# Comparing nanobody variants against a LexA-type DNA-binding protein

The target was a bacterial protein containing a LexA repressor DNA-binding domain. The site combined a helical face from early in its sequence with loops and short helices near the C-terminus.

Target sequence: MKPPYTERQGQFLAYLYQYSLLNGCAPSEADMQQFFQVTPPTVHQMVLTLERRGFIRRVPGQARSITLTVPPESLPSLRRPQDRASKQEI

Starting nanobody: EVQLVESGGGLVQPGGSLTLSCAASGSTSPIYPGAWYRQAPGKKRELVAGIFTGDITMYADSVKGRFTISRDNAKNSVYLQMNSLRAEDTAVYYCAVTLYADLRRLHWGQGTLVTVSS

Folding the sequences together gives this model.
Amino acid sequence: MKPPYTERQGQFLAYLYQYSLLNGCAPSEADMQQFFQVTPPTVHQMVLTLERRGFIRRVPGQARSITLTVPPESLPSLRRPQDRASKQEI
Amino acid sequence: EVQLVESGGGLVQPGGSLTLSCAASGSTSPIYPGAWYRQAPGKKRELVAGIFTGDITMYADSVKGRFTISRDNAKNSVYLQMNSLRAEDTAVYYCAVTLYADLRRLHWGQGTLVTVSS
């Protein structure tokens, strides 16, 4: 059984799931930057962390290749991205 | 067995309004996520509006400010309010939702025709 992800990781996973379901393809890192209002290095580090933790798979060098390995039933509801106060709590 | 029932399509003049609805009968689970798509003759189906968990919405650029997606969990329904309609909005509109029984794919309605014409 995989350990629970952090609140912030859960938000990224929930976005990945729902974006992919509605659009038929994974979001790009730029899509994640815009939705979460974070920098490119922050998104990339999150993607690497999620991959290392076993929560996603991806094909290096291939855009929009992220797939989830966690059950959709376990994912949290999305929240609107918040100002620095919410980021400090994560 | 869960069925999607779409309604609200029809003929409307440019500048007019319509409300589309889509109800998931046979389920008491929330709809997560839900969306409306449309397909005009000779064109590919396109996402018009989506509603994520937490009621976060997304819209195609062509409909922003004119269309509003919403949902009613008590009725397991998703709605699309369409205002300021234009001829180019003419299409078959499809509801698609995630149902409790199968969260890994969208379940599609049969479609409802919206015609915007003078």

All structures and outcomes here were computed rather than measured, so real binding may differ.

The starting binder placed CDR1 against target Gln18, Leu21 and Leu22, while CDR2 bridged that helix and the loop around target Leu78, and CDR3 reached target Pro72 and Glu73. Each trial mutated the best binder so far, called the reference.

## Trial 1: p.Pro33Ala

In CDR1, p.Pro33Ala replaced a proline resting against target Gln18, Leu21 and Leu22. The mutation seemed highly favorable to predicted binding, and the variant became the reference.

Ala33 only grazed the target, and binder Leu106 lost its packing, but binder Tyr32 now lay against target Tyr17 and Gln18 and hydrogen-bonded to the latter. Removing the rigid proline ring probably let the neighboring tyrosine settle onto the helix.

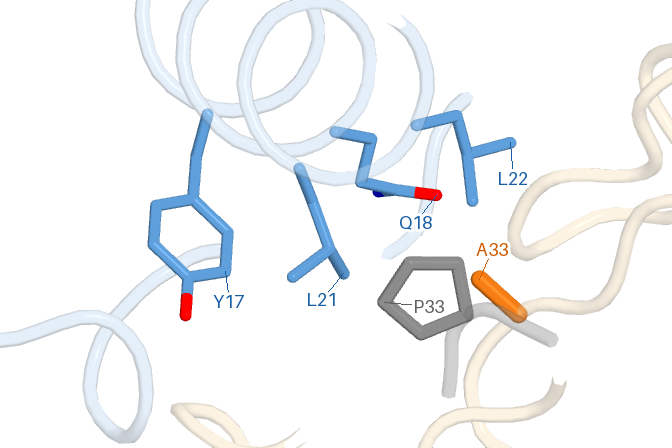
The p.Pro33Ala site, with the old side chain in gray, the new in orange, and target Tyr17, Gln18, Leu21 and Leu22 in blue. Throughout, dashed lines are the polar contacts of just the one model drawn; the description keeps to bonds found in a majority of the models.

## Trial 2: p.Gly34Ala and p.Ile56His

Binder Gly34 in CDR1 had brushed target Leu22, while Ile56 in CDR2 contacted target Phe35, Leu78, Arg79 and Arg80. With p.Gly34Ala and p.Ile56His, the result was a tighter predicted binder than the reference, and both were carried forward.

His56 traded target Arg80 for Pro81 and hydrogen-bonded to the Arg79 backbone, while Ala34 stayed marginal. A ring that both packs and hydrogen-bonds plausibly suited this loop, although neither mutation was tested alone.

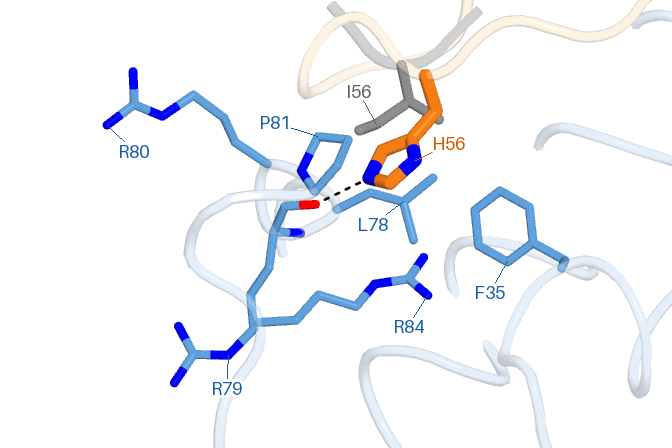
The p.Ile56His site with target Phe35, Leu78, Arg79, Arg80 and Pro81.

## Trial 3: p.Thr53Ser and p.His56Ile

In CDR2, p.Thr53Ser trimmed a threonine hydrogen-bonded to target Gln18 and the Leu78 backbone, while p.His56Ile removed the histidine bonded to target Arg79. If both were made, binding would be expected to suffer, so neither was kept.

Ser53 preserved the hydrogen bonds but no longer packed against target Gln18, and Ile56 lacked the bond to Arg79. Either the missing methyl group or the missing bond could have mattered.

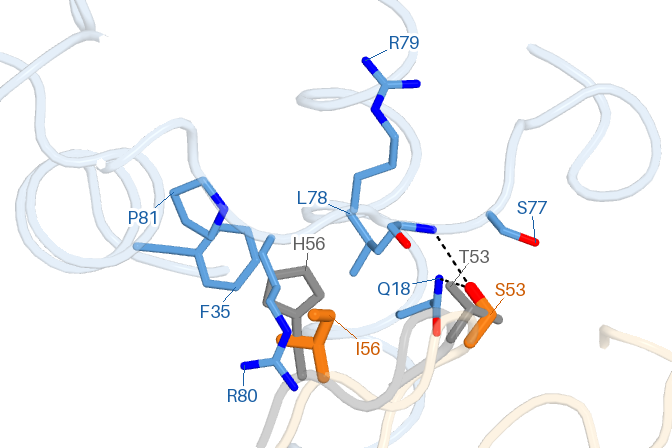
Mutations p.Thr53Ser and p.His56Ile among target Gln18, Phe35 and Ser77 through Pro81.

## Trial 4: p.Tyr32Ser and p.Met58Leu

Binder Tyr32 had covered target Tyr17, Gln18 and Leu21, and Met58 in CDR2 had touched target Tyr19 and Asn23. Placed in the reference, p.Tyr32Ser and p.Met58Leu seemed highly unfavorable to predicted binding and were dropped.

The variant could not be positioned reliably, leaving no contacts to interpret. Losing the broad aromatic surface was a plausible cause, but the leucine could also have contributed.

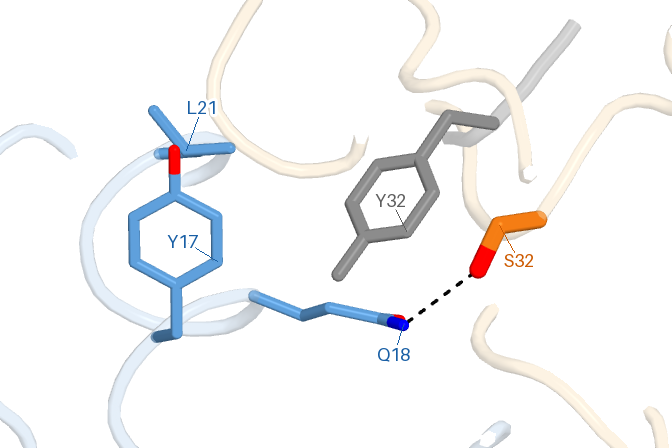
The p.Tyr32Ser site beside target Tyr17, Gln18 and Leu21.

## Trial 5: p.Tyr32His and p.Phe52Ile

Here p.Tyr32His changed the same helix-facing tyrosine, and p.Phe52Ile replaced a CDR2 ring nestled among target Tyr15, Gln18, Leu22, Phe35 and Leu78. The resulting binder was modelled as far looser than the reference and was set aside.

The nanobody shifted, with His32 reaching target Leu78 and Ile52 retaining only Leu22 and Phe35. Binder Thr53 lost its backbone hydrogen bond to target Gln18. Isoleucine branches close to the backbone and may have fitted poorly, though its effect was entangled with the histidine's.

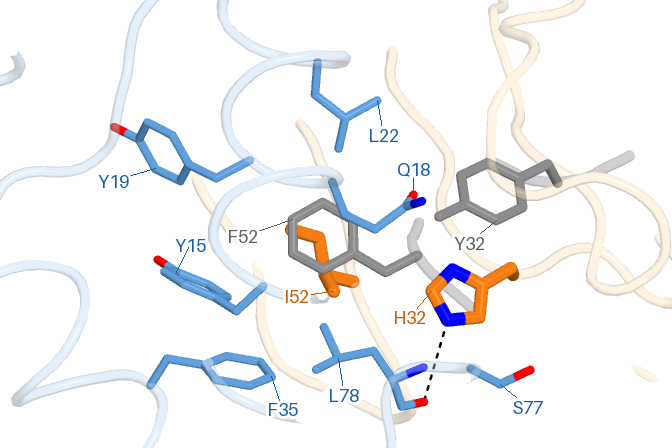
Mutations p.Tyr32His and p.Phe52Ile with target Tyr15, Gln18, Leu22, Phe35 and Leu78.

## Trial 6: p.Phe52Ile and p.Gly54Thr

This trial paired p.Phe52Ile, in that same pocket, with p.Gly54Thr, at a CDR2 glycine skimming target Ser77, Leu78, Arg80 and Pro81. Were both made, binding would be expected to be severely compromised, and the reference stood.

The binder again moved. Ile52 touched only target Gln18 and Leu22, and Thr54 found no stable partner. A second shift with Ile52 cast suspicion on it, but crowding at position 54 was also possible.

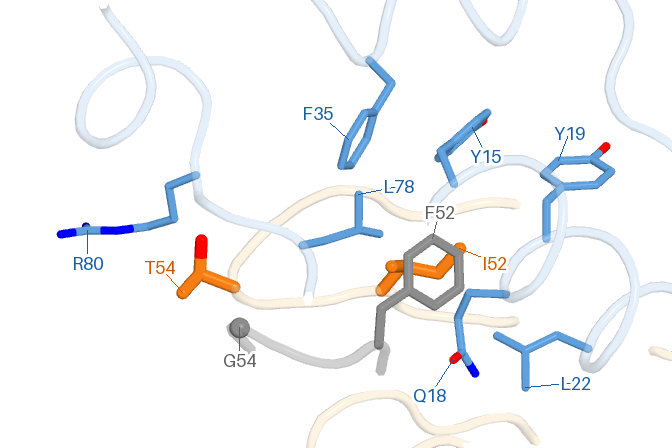
Mutations p.Phe52Ile and p.Gly54Thr with target Tyr15, Gln18, Leu22, Leu78 and Arg80.

## Trial 7: p.Phe52Gln and p.Arg104Met

Here p.Phe52Gln made the pocket residue polar, while p.Arg104Met removed a CDR3 arginine that lay on target Pro72 and formed a salt bridge with Glu73. The pair appeared very unfavorable to computed binding and was not retained.

No dependable arrangement of the complex emerged. An amide in a largely hydrophobic pocket and a lost charge pair were both reasonable suspects.

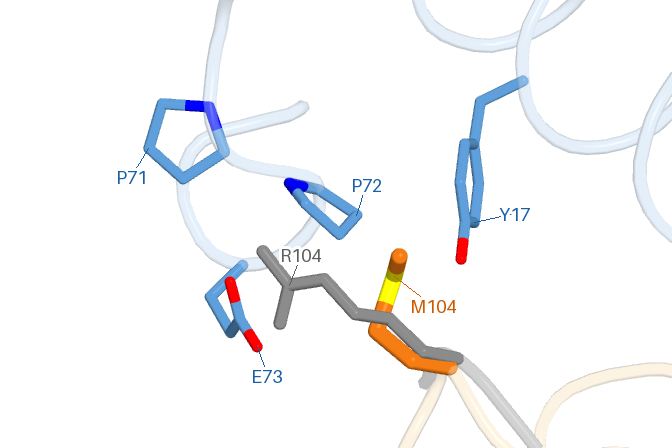
Mutation p.Arg104Met, overlaid on the reference pose, near target Tyr17, Pro71, Pro72 and Glu73.

## Trial 8: p.Phe52Leu and p.His56Ile

Binder Phe52 and His56 had both touched target Phe35 and Leu78, with the histidine also bonding to Arg79. With p.Phe52Leu and p.His56Ile, the binder was predicted to be about as tight as the reference, which stayed in place.

Leu52 still spanned target Gln18, Leu22 and Leu78, while Ile56 touched only Phe35 and Arg80. The thinner contacts did not explain the tie, but leucine appeared to be a workable substitute for the ring.

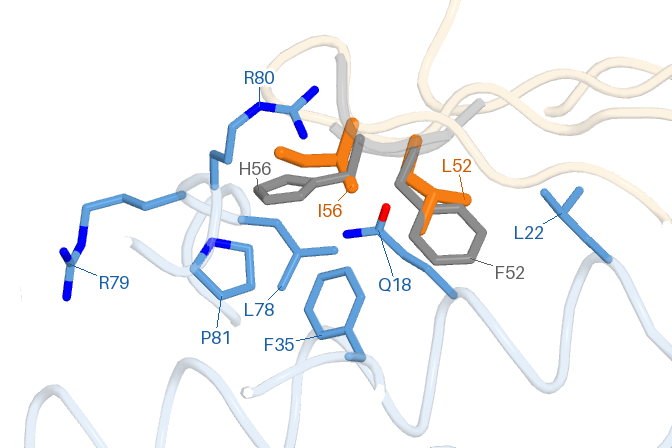
Mutations p.Phe52Leu and p.His56Ile with target Gln18, Leu22, Phe35 and Leu78 through Pro81.

## Trial 9: p.Ala33Val and p.Phe52Leu

Binder Ala33 had rested on target Leu22 alone, while Phe52 filled the space between helix and loop. If p.Ala33Val and p.Phe52Leu were made, binding would be expected to improve, and this variant became the reference.

Val33 reached target Gln18 as well as Leu22. Leu52 kept target Tyr15, Gln18 and Leu78 but released Leu22 and Phe35. The larger valine may have complemented the smaller leucine, though neither could be credited separately.

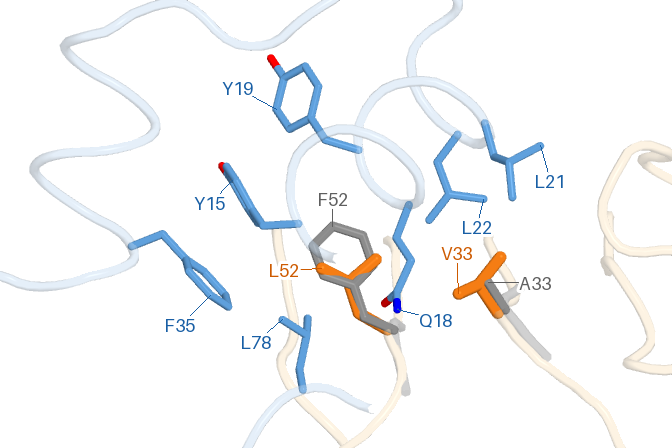
Mutations p.Ala33Val and p.Phe52Leu with target Tyr15, Gln18, Leu22, Phe35 and Leu78.

## Trial 10: p.Gly54Ser

On its own, p.Gly54Ser added a small side chain where glycine had lightly touched the target's Ser77 to Pro81 stretch. It seemed unfavorable to predicted binding, so glycine stayed.

Ser54 packed against target Leu78, and the binder gained contacts elsewhere, so contacts did not explain the decline. The CDR2 turn may have needed a backbone shape that glycine adopts more easily.

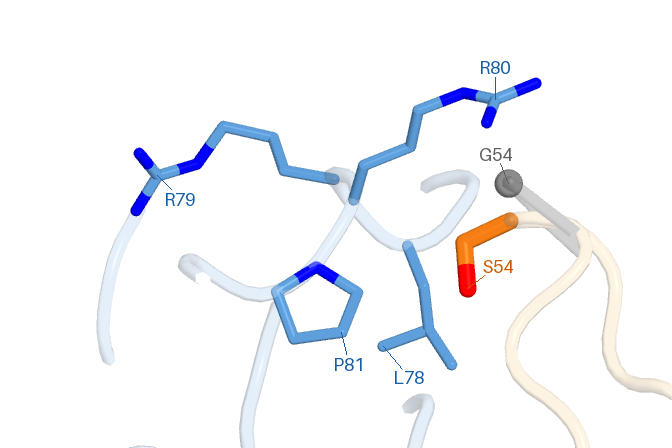
The p.Gly54Ser site beside target Leu78, Arg79, Arg80 and Pro81.

## Trial 11: p.His56Ile and p.Leu103Arg

Alongside p.His56Ile at the target's loop, p.Leu103Arg changed a CDR3 leucine that lay on target Pro72 and Glu73 and bonded through its backbone to Tyr17. The result was a looser predicted binder than the reference and was discarded.

Arg103 kept the backbone bond but lost the packing, gaining no salt bridge with target Glu73. Ile56 again lacked the bond to target Arg79. Either loss could have been responsible.

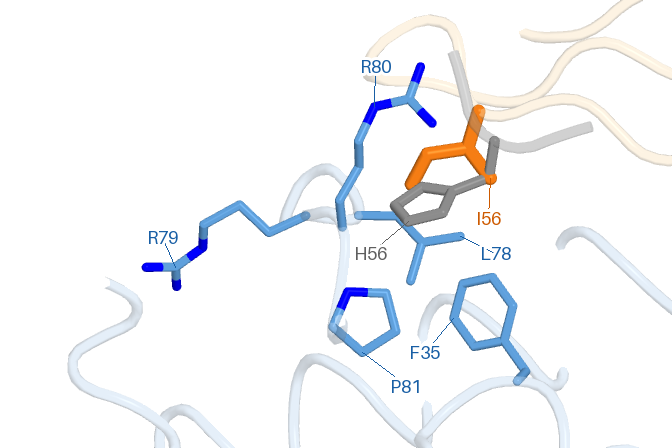
The p.His56Ile site with target Phe35 and Leu78 through Pro81.

## Trial 12: p.Val33Leu and p.His56Glu

Binder Val33 had touched target Gln18 and Leu22, and His56 had lain against Phe35, Leu78, Arg79 and Pro81. With p.Val33Leu and p.His56Glu made, binding would be expected to weaken, so the reference held.

Leu33 gained target Leu21 as binder Tyr32 lost it. Glu56 formed a salt bridge with target Arg84 but gave up Leu78 and Arg79. That charge pair may have been a poor exchange for the histidine's fit, or Leu33 may have crowded Tyr32.

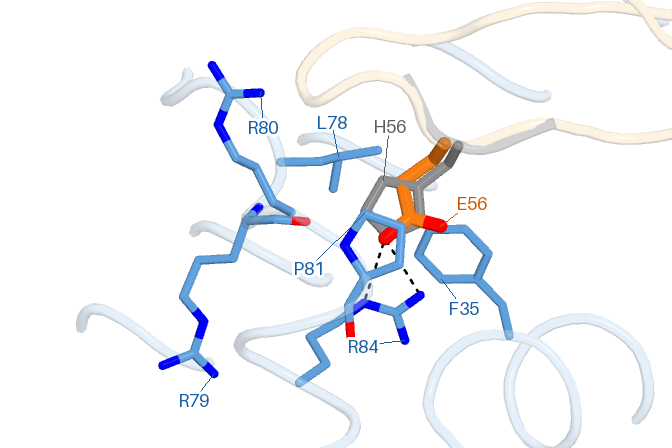
The p.His56Glu site with target Phe35, Leu78, Arg79, Pro81 and Arg84.

## Trial 13: p.Gly54Val and p.His56Glu

Both p.Gly54Val and p.His56Glu faced the target's loop, which Gly54 had grazed and His56 had hydrogen-bonded. Together they appeared unfavorable to modelled binding and were left out.

Val54 contacted target Leu78 through Arg80, bonding through its backbone to Arg80, which also paired with Glu56. However, the bond to target Arg79 disappeared, as did binder Thr53's bond to the Leu78 backbone. The new contacts probably displaced more useful ones.

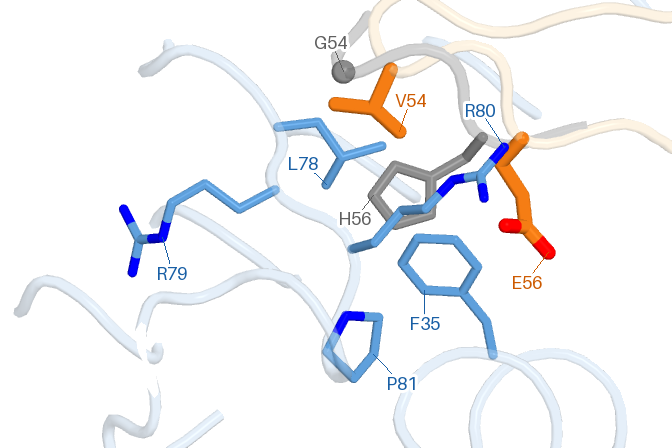
Mutations p.Gly54Val and p.His56Glu beside target Phe35 and Leu78 through Pro81.

## Trial 14: p.His56Ala and p.Leu103Tyr

Here p.His56Ala removed the ring lying along target Leu78, Arg79 and Pro81, and p.Leu103Tyr enlarged the residue on target Pro72 and Glu73. This binder was computed to be looser than the reference and was not adopted.

Tyr103 preserved the leucine's contacts, whereas Ala56 retained only target Phe35. That pointed toward the missing histidine, without establishing that tyrosine was harmless.

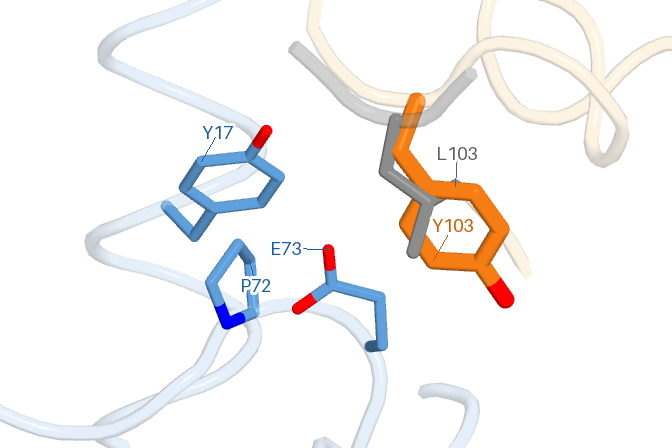
The p.Leu103Tyr site with target Tyr17, Pro72 and Glu73.

## Trial 15: p.Tyr32Arg and p.Val33Ile

Binder Tyr32 had covered target Tyr17, Gln18 and Leu21, hydrogen-bonding to Gln18, while Val33 touched Gln18 and Leu22. If p.Tyr32Arg and p.Val33Ile were made, predicted binding would be compromised, so neither went forward.

Ile33 matched the valine's contacts, but Arg32 only brushed target Gln18 and Leu75 through Ser77. A flexible, charged chain was probably a poor substitute for a flat ring on this helix.

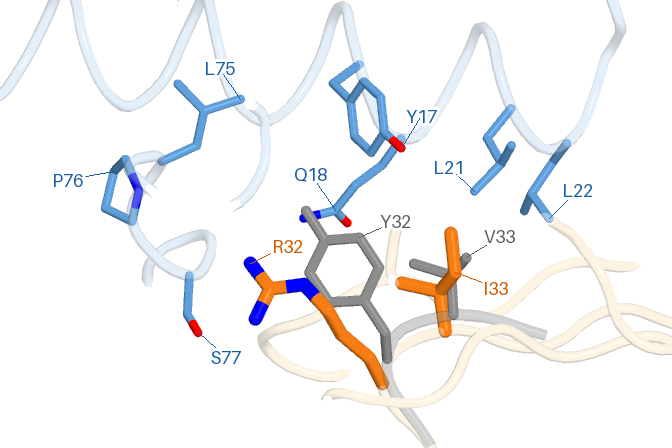
Mutations p.Tyr32Arg and p.Val33Ile with target Tyr17, Gln18, Leu21, Leu22 and Leu75 through Ser77.

## Trial 16: p.Gly50Asp and p.Thr53Arg

In CDR2, p.Gly50Asp replaced a glycine just touching target Leu22, and p.Thr53Arg replaced the threonine bonded to target Gln18 and Leu78. The pair seemed highly unfavorable to predicted binding and was rejected.

The binder's placement was too uncertain to read contacts. Aspartate may have buried a charge beside target Leu22, and arginine may have been too long for the threonine's niche.

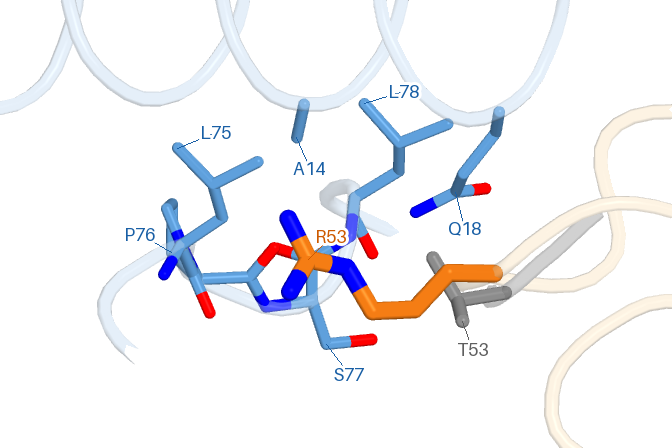
Mutation p.Thr53Arg, overlaid on the reference pose, near target Ala14, Gln18 and Leu75 through Leu78.

## The best design and what the predictions favored

The trial 9 variant ranked best, carrying p.Pro33Val, p.Gly34Ala, p.Phe52Leu and p.Ile56His relative to the start. Its predicted binding was far better than the starting nanobody's, and its interface was modelled with confidence.

Final nanobody: EVQLVESGGGLVQPGGSLTLSCAASGSTSPIYVAAWYRQAPGKKRELVAGILTGDHTMYADSVKGRFTISRDNAKNSVYLQMNSLRAEDTAVYYCAVTLYADLRRLHWGQGTLVTVSS

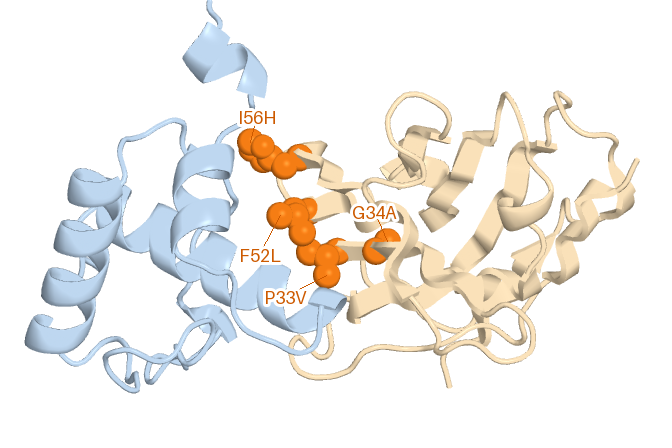
The final complex, with the target in pale blue, the binder in pale orange, and side chains differing from the start as orange spheres.

Against the target helix around Gln18 and Leu22, the predictions favored tyrosine at binder position 32, a small hydrophobic residue at 33, and leucine or phenylalanine at 52. Along the loop around target Leu78, they favored binder Thr53 linking helix to loop, glycine at 54, and His56 bonding to the target backbone. Binder Leu103 and Arg104 supplied packing and a salt bridge at target Pro72 and Glu73. Binder Ala35, Tyr37 and Thr98 also contacted the helix but were never varied.

The clearest things to avoid were proline at 33 and serine at 54, each isolated by a single mutation. Paired mutations also argued against replacing Tyr32, putting isoleucine or glutamine at 52, or adding charge at 50, 53, 56 or 103. Overall, the predictions favored snug packing and hydrogen bonds to target Gln18 and the loop backbone over additional salt bridges.